Scientist: The target is the ribonuclease VapC from Acetomicrobium: MLVFVDTSAWIAVCIANDIHHNPAKEKLDRLVKEKDVLVTSNYVLDETYTRLRYDAGLEAAITFHNLVMESALNGDLLLERINEKIEEIAWNIFVSYQDQDFSYTDCTSFALCREIGIKRAFAFDKHFSVMGFILI

The starting binder is a nanobody: QVQLVETGGGLVQAGGSLRLSCATSGFTFRPAILGWYRQAPGKERELVASIFGMGATDYADSVKGRFTISRDNAKNTISLEMNSLKPDDTAVYYCNIRKNFQGDEQNWGQGTQVTVSS

Computed backbone of the complex, before any changes:
């Protein structure tokens, strides 16, 4: 099954004192064991690098980078690059949901998942549930 | 450059079987998504089956239970076993290799014709 991995999930996995750390690691282990197909995006990576740098330091961001790039190279993680078509859809979502505090990154994630047909998300953020994702 | 060569197509009676093969070469990364597509006359090309880097597979509903995708890393080949063939399976079959769903590295072969007679 396809599962989109959000910034909040990456942060929870990578930061040991994150409130969701233990359940995030257990979920990731289960996803790998069950051979679910993990998908993330360059916009999510951008957001994750920035938060890791500020919250845990450069070494944490480098460790995350090496893990993600190795996993993508091995075919264990599908790293999608947000293109102009996805950005256009994301902008429409960003302006249409006026009562939601969606980040632009969230909107790129929603647009990408719509385009690919991903309905499951690994996230601790309520925004994915609001958009009808099945949170795992 | 990436090269994809489909073989194994042909004419077969309904209920029969065929095995398609795709020889791959000339790429510098491990493909993350390998797949078979088909295009019937007057229709858009549609996904038939995918195999991902960790071995997970996905199938179109119309072929689920009848077709099996596999890969042989030693031979750099992707195969599609097609059983219980129906006239509706008649199409040109293409293999495809790409790094991700949106990747610029979408590579197509020339295709192989499969014709299923009733």
């Amino acid at each position: 099954m396809l599962v989109f991995v959000d910034t909040s999930a990456w942060i929870a996995v990578c930061i040991a004192n994150d409130i969701h750390h233990n359940p995030a690691k257990e979920k990731l282990d289960r996803l790998v064991k069950e051979k679910d197909v993990l998908v993330t995006s360059n916009y999510v990576l951008d957001e994750t690098y920035t938060r890791l740098r500020y919250d845990a330091g450069l070494e944490a961001a480098i460790t995350f980078h090496n893990l993600v790039m190795e996993s993508a190279l091995n075919g264990d993680l599908l790293l999608e690059r947000i293109n102009e078509k996805i950005e256009e859809i994301a902008w429409n979502i960003f302006v249409s949901y006026q009562d939601q505090d969606f980040s632009y990154t969230d909107c790129t994630s929603f647009a990408l998942c719509r385009e690919i047909g991903i309905k499951r998300a690994f996230a601790f953020d309520k925004h994915f549930s609001v958009m009808g994702f099945i949170l795992i | 450059q990436v090269q994809l060569v489909e073989t194994g197509g042909g004419l077969v009676q309904a209920g029969g079987s065929l095995r398609l093969s795709c020889a791959t070469s000339g790429f510098t990364f491990r493909p993350a998504i390998l797949g078979w597509y088909r295009q019937a006359p007057g229709k858009e090309r549609e996904l038939v089956a995918s195999i991902f880097g960790m071995g997970a597979t996905d199938y179109a509903d119309s072929v689920k239970g009848r077709f099996t995708i596999s890969r042989d890393n030693a031979k750099n080949t992707i195969s599609l076993e097609m059983n219980s063939l129906k006239p509706d399976d008649t199409a040109v079959y293409y293999c495809n290799i790409r790094k991700n769903f949106q990747g610029d590295e979408q590579n197509w072969g020339q295709g192989t014709q499969v014709t299923v007679s009733s």

Where do they meet?

Colleague: The site is a hydrophobic patch formed by the target's Leu2, Val37 and Leu78, bordered by loops carrying Lys35, Asp36, Gly75 and Asp76, and by a polar stretch from Glu80 to Asn83. The nanobody's CDR1 lies near target Asn74, CDR2 near Val37 and Asp76, and CDR3 along Glu80. Numbering is sequential along each chain, not an antibody scheme. The structures and all effects on binding are computed rather than measured.

Scientist: What does tryptophan in place of Arg30 do in CDR1?

Colleague: That mutant ranks far worse than the start. Arg30 rests against target Asn74 and hydrogen-bonds to its backbone. Tryptophan cannot be placed reliably, so losing that polar contact is only a possible explanation.

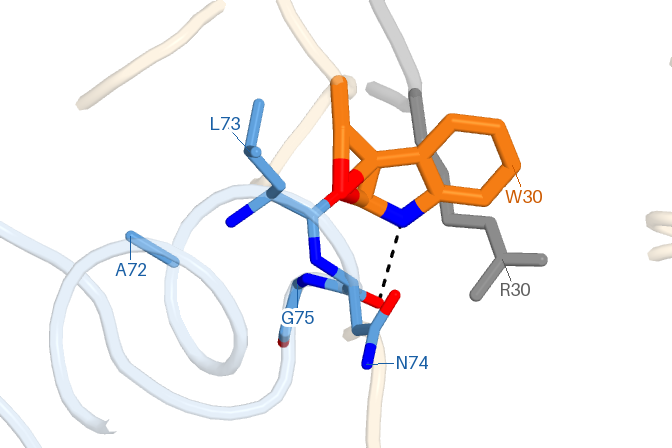
Tryptophan (orange) in place of binder Arg30 (gray), with target residues Ala72 to Gly75 in blue. In every panel, a dashed line is a polar contact in that particular model; only those that persist from model to model count as bonds in the text.

Scientist: And leucine in place of Phe101, in CDR3?

Colleague: It is expected to enhance affinity greatly, and becomes the best design so far. Leucine keeps phenylalanine's contacts with target Leu2, Leu78, Glu80 and Ile116, retains the backbone hydrogen bond to Glu80, and also reaches Val39. It may fit this pocket better than a flat ring, enough to outweigh binder Arg30 easing off target Asn74 and binder Asn100 losing its bond to the target's Leu79 backbone.

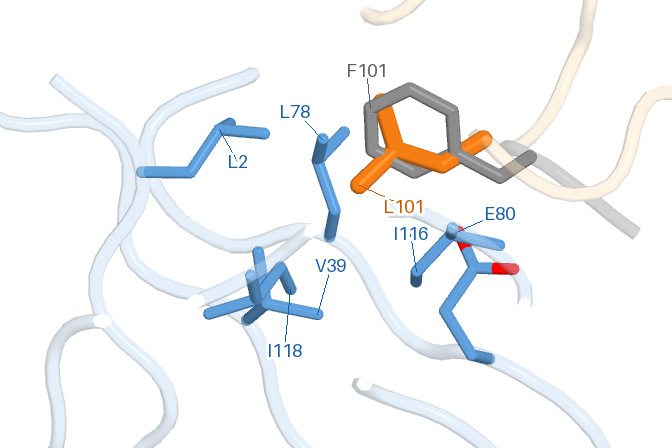
Leucine in place of binder Phe101, among target Leu2, Val39, Leu78, Glu80 and Ile116.

Scientist: What about leucine in place of Ala56, in CDR2?

Colleague: It scores below the best design so far, so alanine stays. Alanine only grazes target Lys35 and Val37, whereas leucine lies against Met1, Leu2 and Val37. Binder Ala32 and Gln102 gain contacts too, but Ile33 loses target Leu78, and Phe52 loses both Val37 and Leu78. The added bulk probably shifts those residues off the hydrophobic patch.

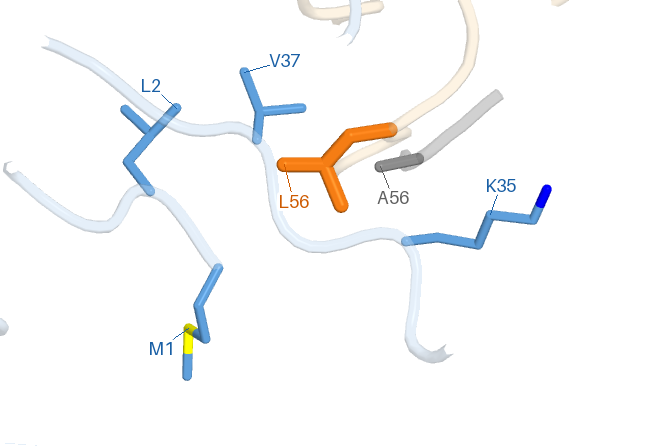
Leucine in place of binder Ala56, with target Met1, Leu2, Lys35 and Val37.

Scientist: How does tryptophan in place of Met54 fare, in the same loop?

Colleague: It is computed to be strongly unfavorable and is dropped. Methionine touches target Val37 and Asp76. Tryptophan also spreads over Lys35, Asp36 and Gly75, and hydrogen-bonds to the Lys35 and Asp36 backbone. These added contacts do not explain the result, though a large ring may be awkward between polar loops.

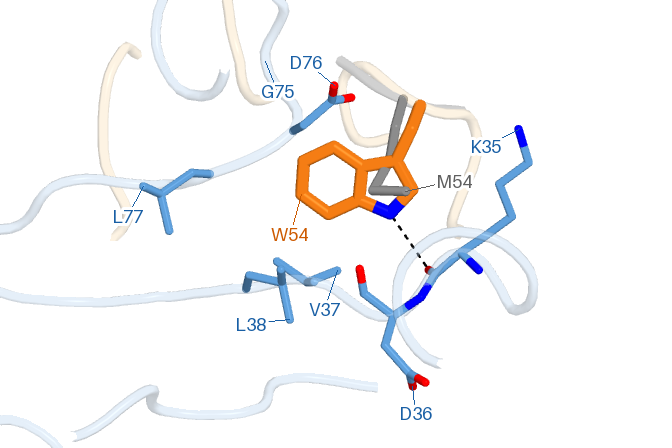
Tryptophan in place of binder Met54, with target Lys35, Asp36, Val37, Gly75 and Asp76.

Scientist: And asparagine in place of Gln102, in CDR3?

Colleague: That ranks worse, so glutamine remains. Both residues bond to target Glu80 through their own backbone, and both bond to the backbone of target Arg81. Asparagine, a carbon shorter, loses the side-chain bond to Glu80 and the contact with target Leu112. Reach seems to matter, and a new bond from binder Asp104 to target Asn83 does not compensate.

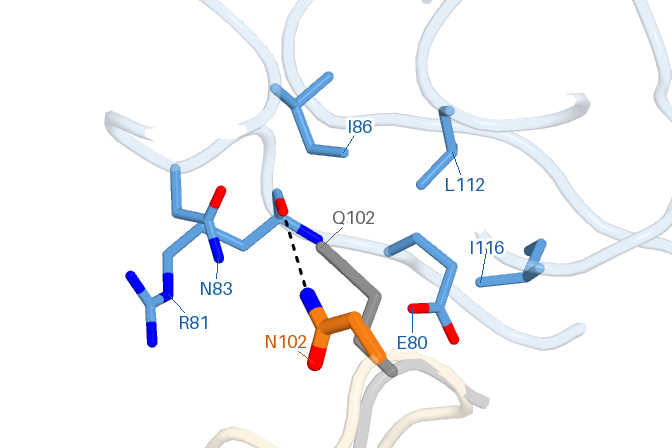
Asparagine in place of binder Gln102, with target Glu80, Arg81, Asn83 and Leu112.

Scientist: What happens with asparagine in place of Met54?

Colleague: It is expected to enhance affinity, and is carried forward with Leu101. Asparagine gives up methionine's contact with target Val37 but settles against Lys35, Gly75 and Asp76. It hydrogen-bonds to Asp76 and the backbone of Lys35 and Asp36, while its own backbone pairs with that of Gly75. Binder Gln102 also gains a bond to the target's Asn83 backbone. A small amide, both donor and acceptor, appears well suited to bridging the target's loops.

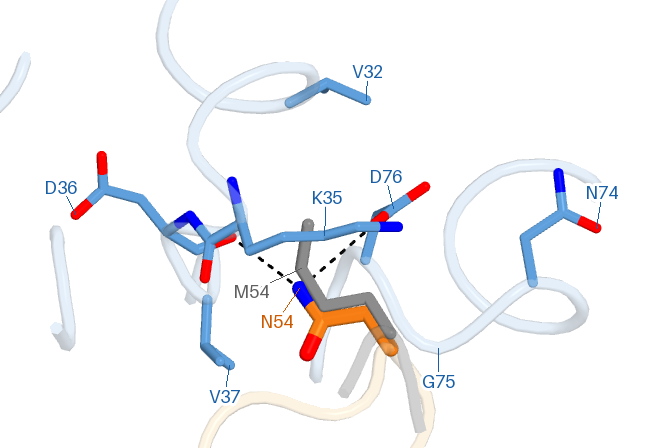
Asparagine in place of binder Met54, with target Lys35, Asp36, Gly75 and Asp76.

Scientist: What about leucine in place of Pro31 in CDR1, together with leucine in place of Asp104 in CDR3?

Colleague: The pair ranks about level with the best design so far, and neither is kept. Leu31 firms up proline's faint contact with target Leu73, while position 104 only skims target Asn83 either way. Binder Arg30 and Ala56 gain contacts, but Gln102 loses its bonds to Asn83, so gains and losses may cancel.

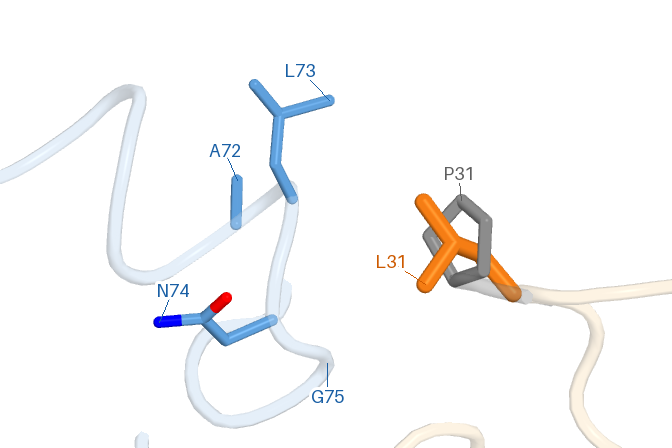
Leucine in place of binder Pro31, with target Ala72, Leu73, Asn74 and Gly75.

Scientist: And tyrosine in place of Phe52, in CDR2?

Colleague: Predicted affinity is essentially unchanged, and phenylalanine stays. Either ring covers target Leu2, Val37 and Leu78. Tyrosine adds target Met1, and binder Ala56, Gln102 and Asp104 pick up contacts, without net benefit. The shared ring presumably does the work.

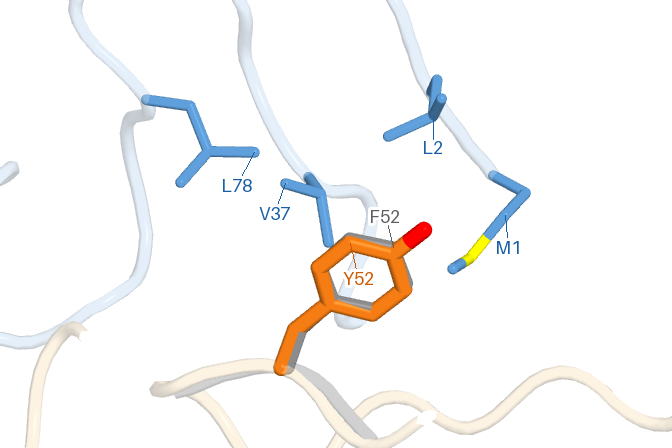
Tyrosine in place of binder Phe52, with target Met1, Leu2, Val37 and Leu78.

Scientist: How about arginine in place of Asn54 with methionine in place of Gln102?

Colleague: This mutant scores far below the best design so far and is set aside. Arginine forms a salt bridge with target Asp76 but loses asparagine's hydrogen bonds. Methionine lies against target Ile86, Leu112, Glu115 and Ile116, but of glutamine's bonds to Glu80, Arg81 and Asn83, only the backbone link to Glu80 survives. Lost hydrogen bonding is a plausible cost, though neither mutation can be singled out.

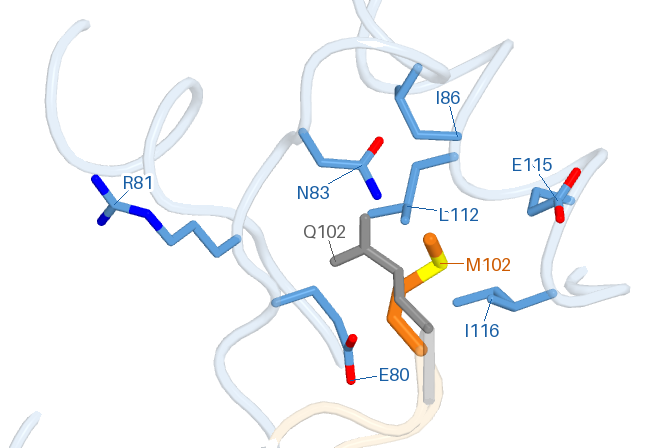
Methionine in place of binder Gln102, with target Glu80, Ile86, Leu112, Glu115 and Ile116.

Scientist: What does tyrosine in place of Asn54 do?

Colleague: It is expected to reduce affinity sharply, so asparagine stays. Tyrosine leans on target Lys35 and Asp76 but makes none of asparagine's hydrogen bonds, and binder Gln102 loses its bond to the target's Asn83 backbone. As with tryptophan, a bulky ring seems a poor match here.

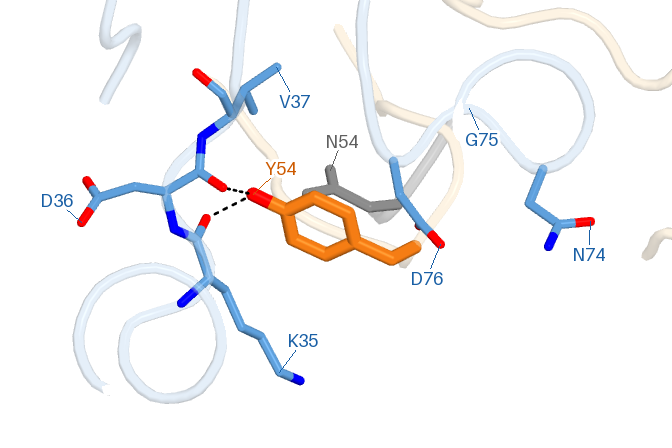
Tyrosine in place of binder Asn54, with target Lys35, Asp36, Gly75 and Asp76.

Scientist: And tyrosine in place of Asn54 combined with histidine in place of Asn100, in CDR3?

Colleague: That also ranks far worse than the best design so far, and neither is kept. Asn100 hardly reaches target Glu80, whereas histidine rests on it and bonds to the Leu79 backbone. But tyrosine again forfeits the loop hydrogen bonds, binder Gln102 loses the same bond, and binder Phe52 leaves target Leu2. Tyrosine is the likely cause, given its effect alone, and histidine does not rescue it.

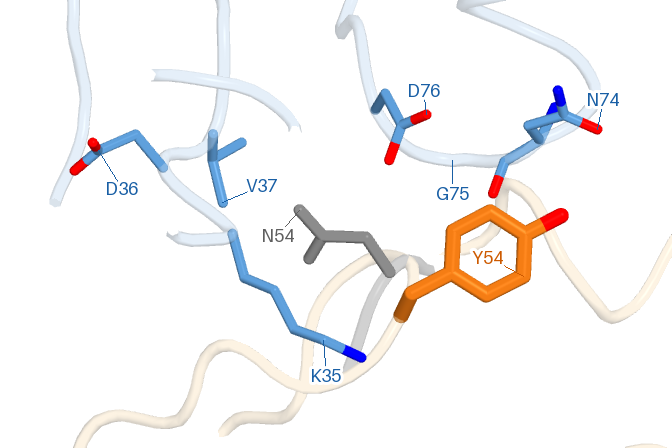
Tyrosine in place of binder Asn54 in the double mutant, with target Lys35, Asp36, Gly75 and Asp76.

Scientist: What about glycine in place of Leu34 in CDR1, with valine in place of Thr57 in CDR2?

Colleague: The pair is computed to be favorable, and both join the best design so far. Position 34 has no lasting contact with the target before or after. Thr57 has none either, and valine merely brushes target Met1. Elsewhere, binder Pro31 settles onto target Leu73 and Gln102 loses its bonds to target Asn83. These contacts do not explain the gain, which may be indirect and cannot be assigned to either mutation.

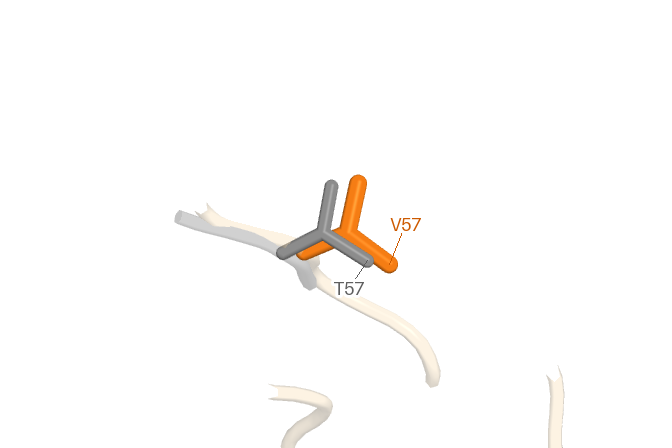
Valine in place of binder Thr57, with no target residue near enough to be drawn.

Scientist: And aspartate in place of Asn54?

Colleague: It scores far below the best design so far, and is dropped. The residue's backbone still bonds to target Lys35 and Gly75, but the side-chain bonds to Asp76 and the Asp36 backbone disappear. Aspartate has nearly the same shape as asparagine, so the likely penalties are its missing donor group and its negative charge beside Asp76.

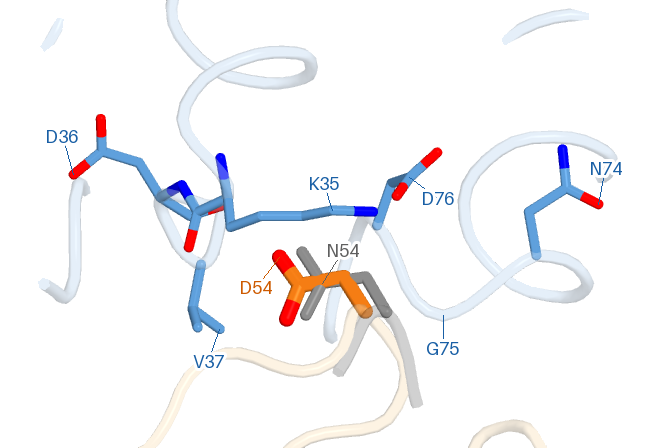
Aspartate in place of binder Asn54, with target Lys35, Asp36, Gly75 and Asp76.

Scientist: How does serine in place of Pro31 fare with isoleucine in place of Leu101?

Colleague: Together they are computed to be about neutral, and neither is adopted. Serine loosens proline's contact with target Leu73. Isoleucine keeps target Leu2, Leu78, Ile116 and the backbone bond to Glu80, but no longer presses against Val39 or Glu80. This suggests that aliphatic character at 101 matters more than reaching Val39, though the paired mutation clouds the comparison.

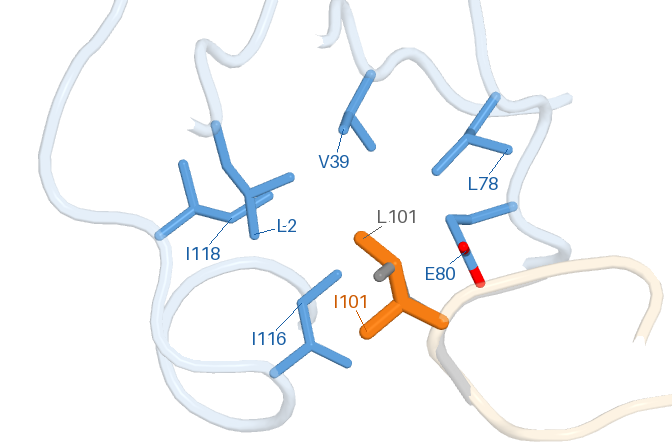
Isoleucine in place of binder Leu101, with target Leu2, Val39, Leu78, Glu80 and Ile116.

Scientist: What about leucine in place of Ile33, in CDR1?

Colleague: It is expected to reduce affinity, so isoleucine stays. Ile33 sits against target Leu78, while leucine finds no stable contact. Binder Asn100 also slips off target Glu80, although Gln102 regains its bonds to target Asn83. Branching close to the backbone may be what holds this side chain against Leu78.

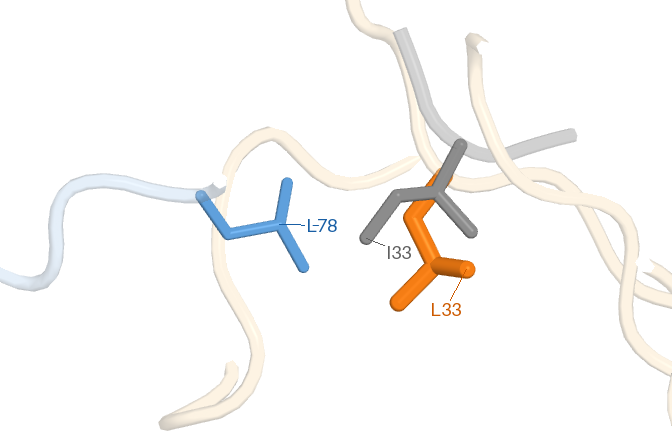
Leucine in place of binder Ile33, with target Leu78.

Scientist: Which design ranks best overall?

Colleague: The one carrying Gly34, Asn54, Val57 and Leu101. It scores far above the start, and its interface is predicted with confidence: QVQLVETGGGLVQAGGSLRLSCATSGFTFRPAIGGWYRQAPGKERELVASIFGNGAVDYADSVKGRFTISRDNAKNTISLEMNSLKPDDTAVYYCNIRKNLQGDEQNWGQGTQVTVSS

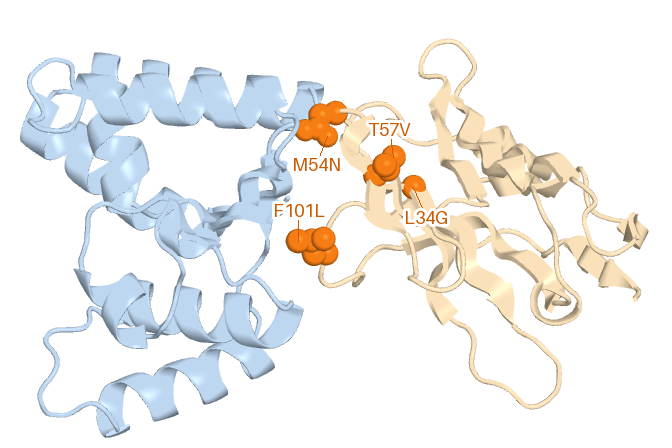
The final complex, with the target pale blue, the binder pale orange and side chains that differ from the start as orange spheres.

Scientist: So what does this target want from a binder?

Colleague: The predictions favor a closely fitted hydrophobic center flanked by neutral amides. On the binder, that means an aliphatic side chain at 101 for the pocket lined by target Leu2, Leu78 and Ile116, isoleucine at 33 against Leu78, and phenylalanine or tyrosine at 52 over Leu2, Val37 and Leu78. Asparagine at 54 bridges the target's Lys35 and Asp76 loops, and glutamine at 102 has the length to engage target Glu80 and Leu112. Binder Gly34 and Val57 are favored as a pair, for unclear reasons, while positions 31 and 104 appear tolerant.

The predictions argue against aromatic rings or negative charge at binder position 54, tryptophan at 30, leucine at 33 or 56, and a shorter amide at 102. They also disfavor trading both amides for a salt bridge and hydrophobic contact. Extra contact alone is a poor guide at this site, where shape and matched hydrogen bonds appear to count for more.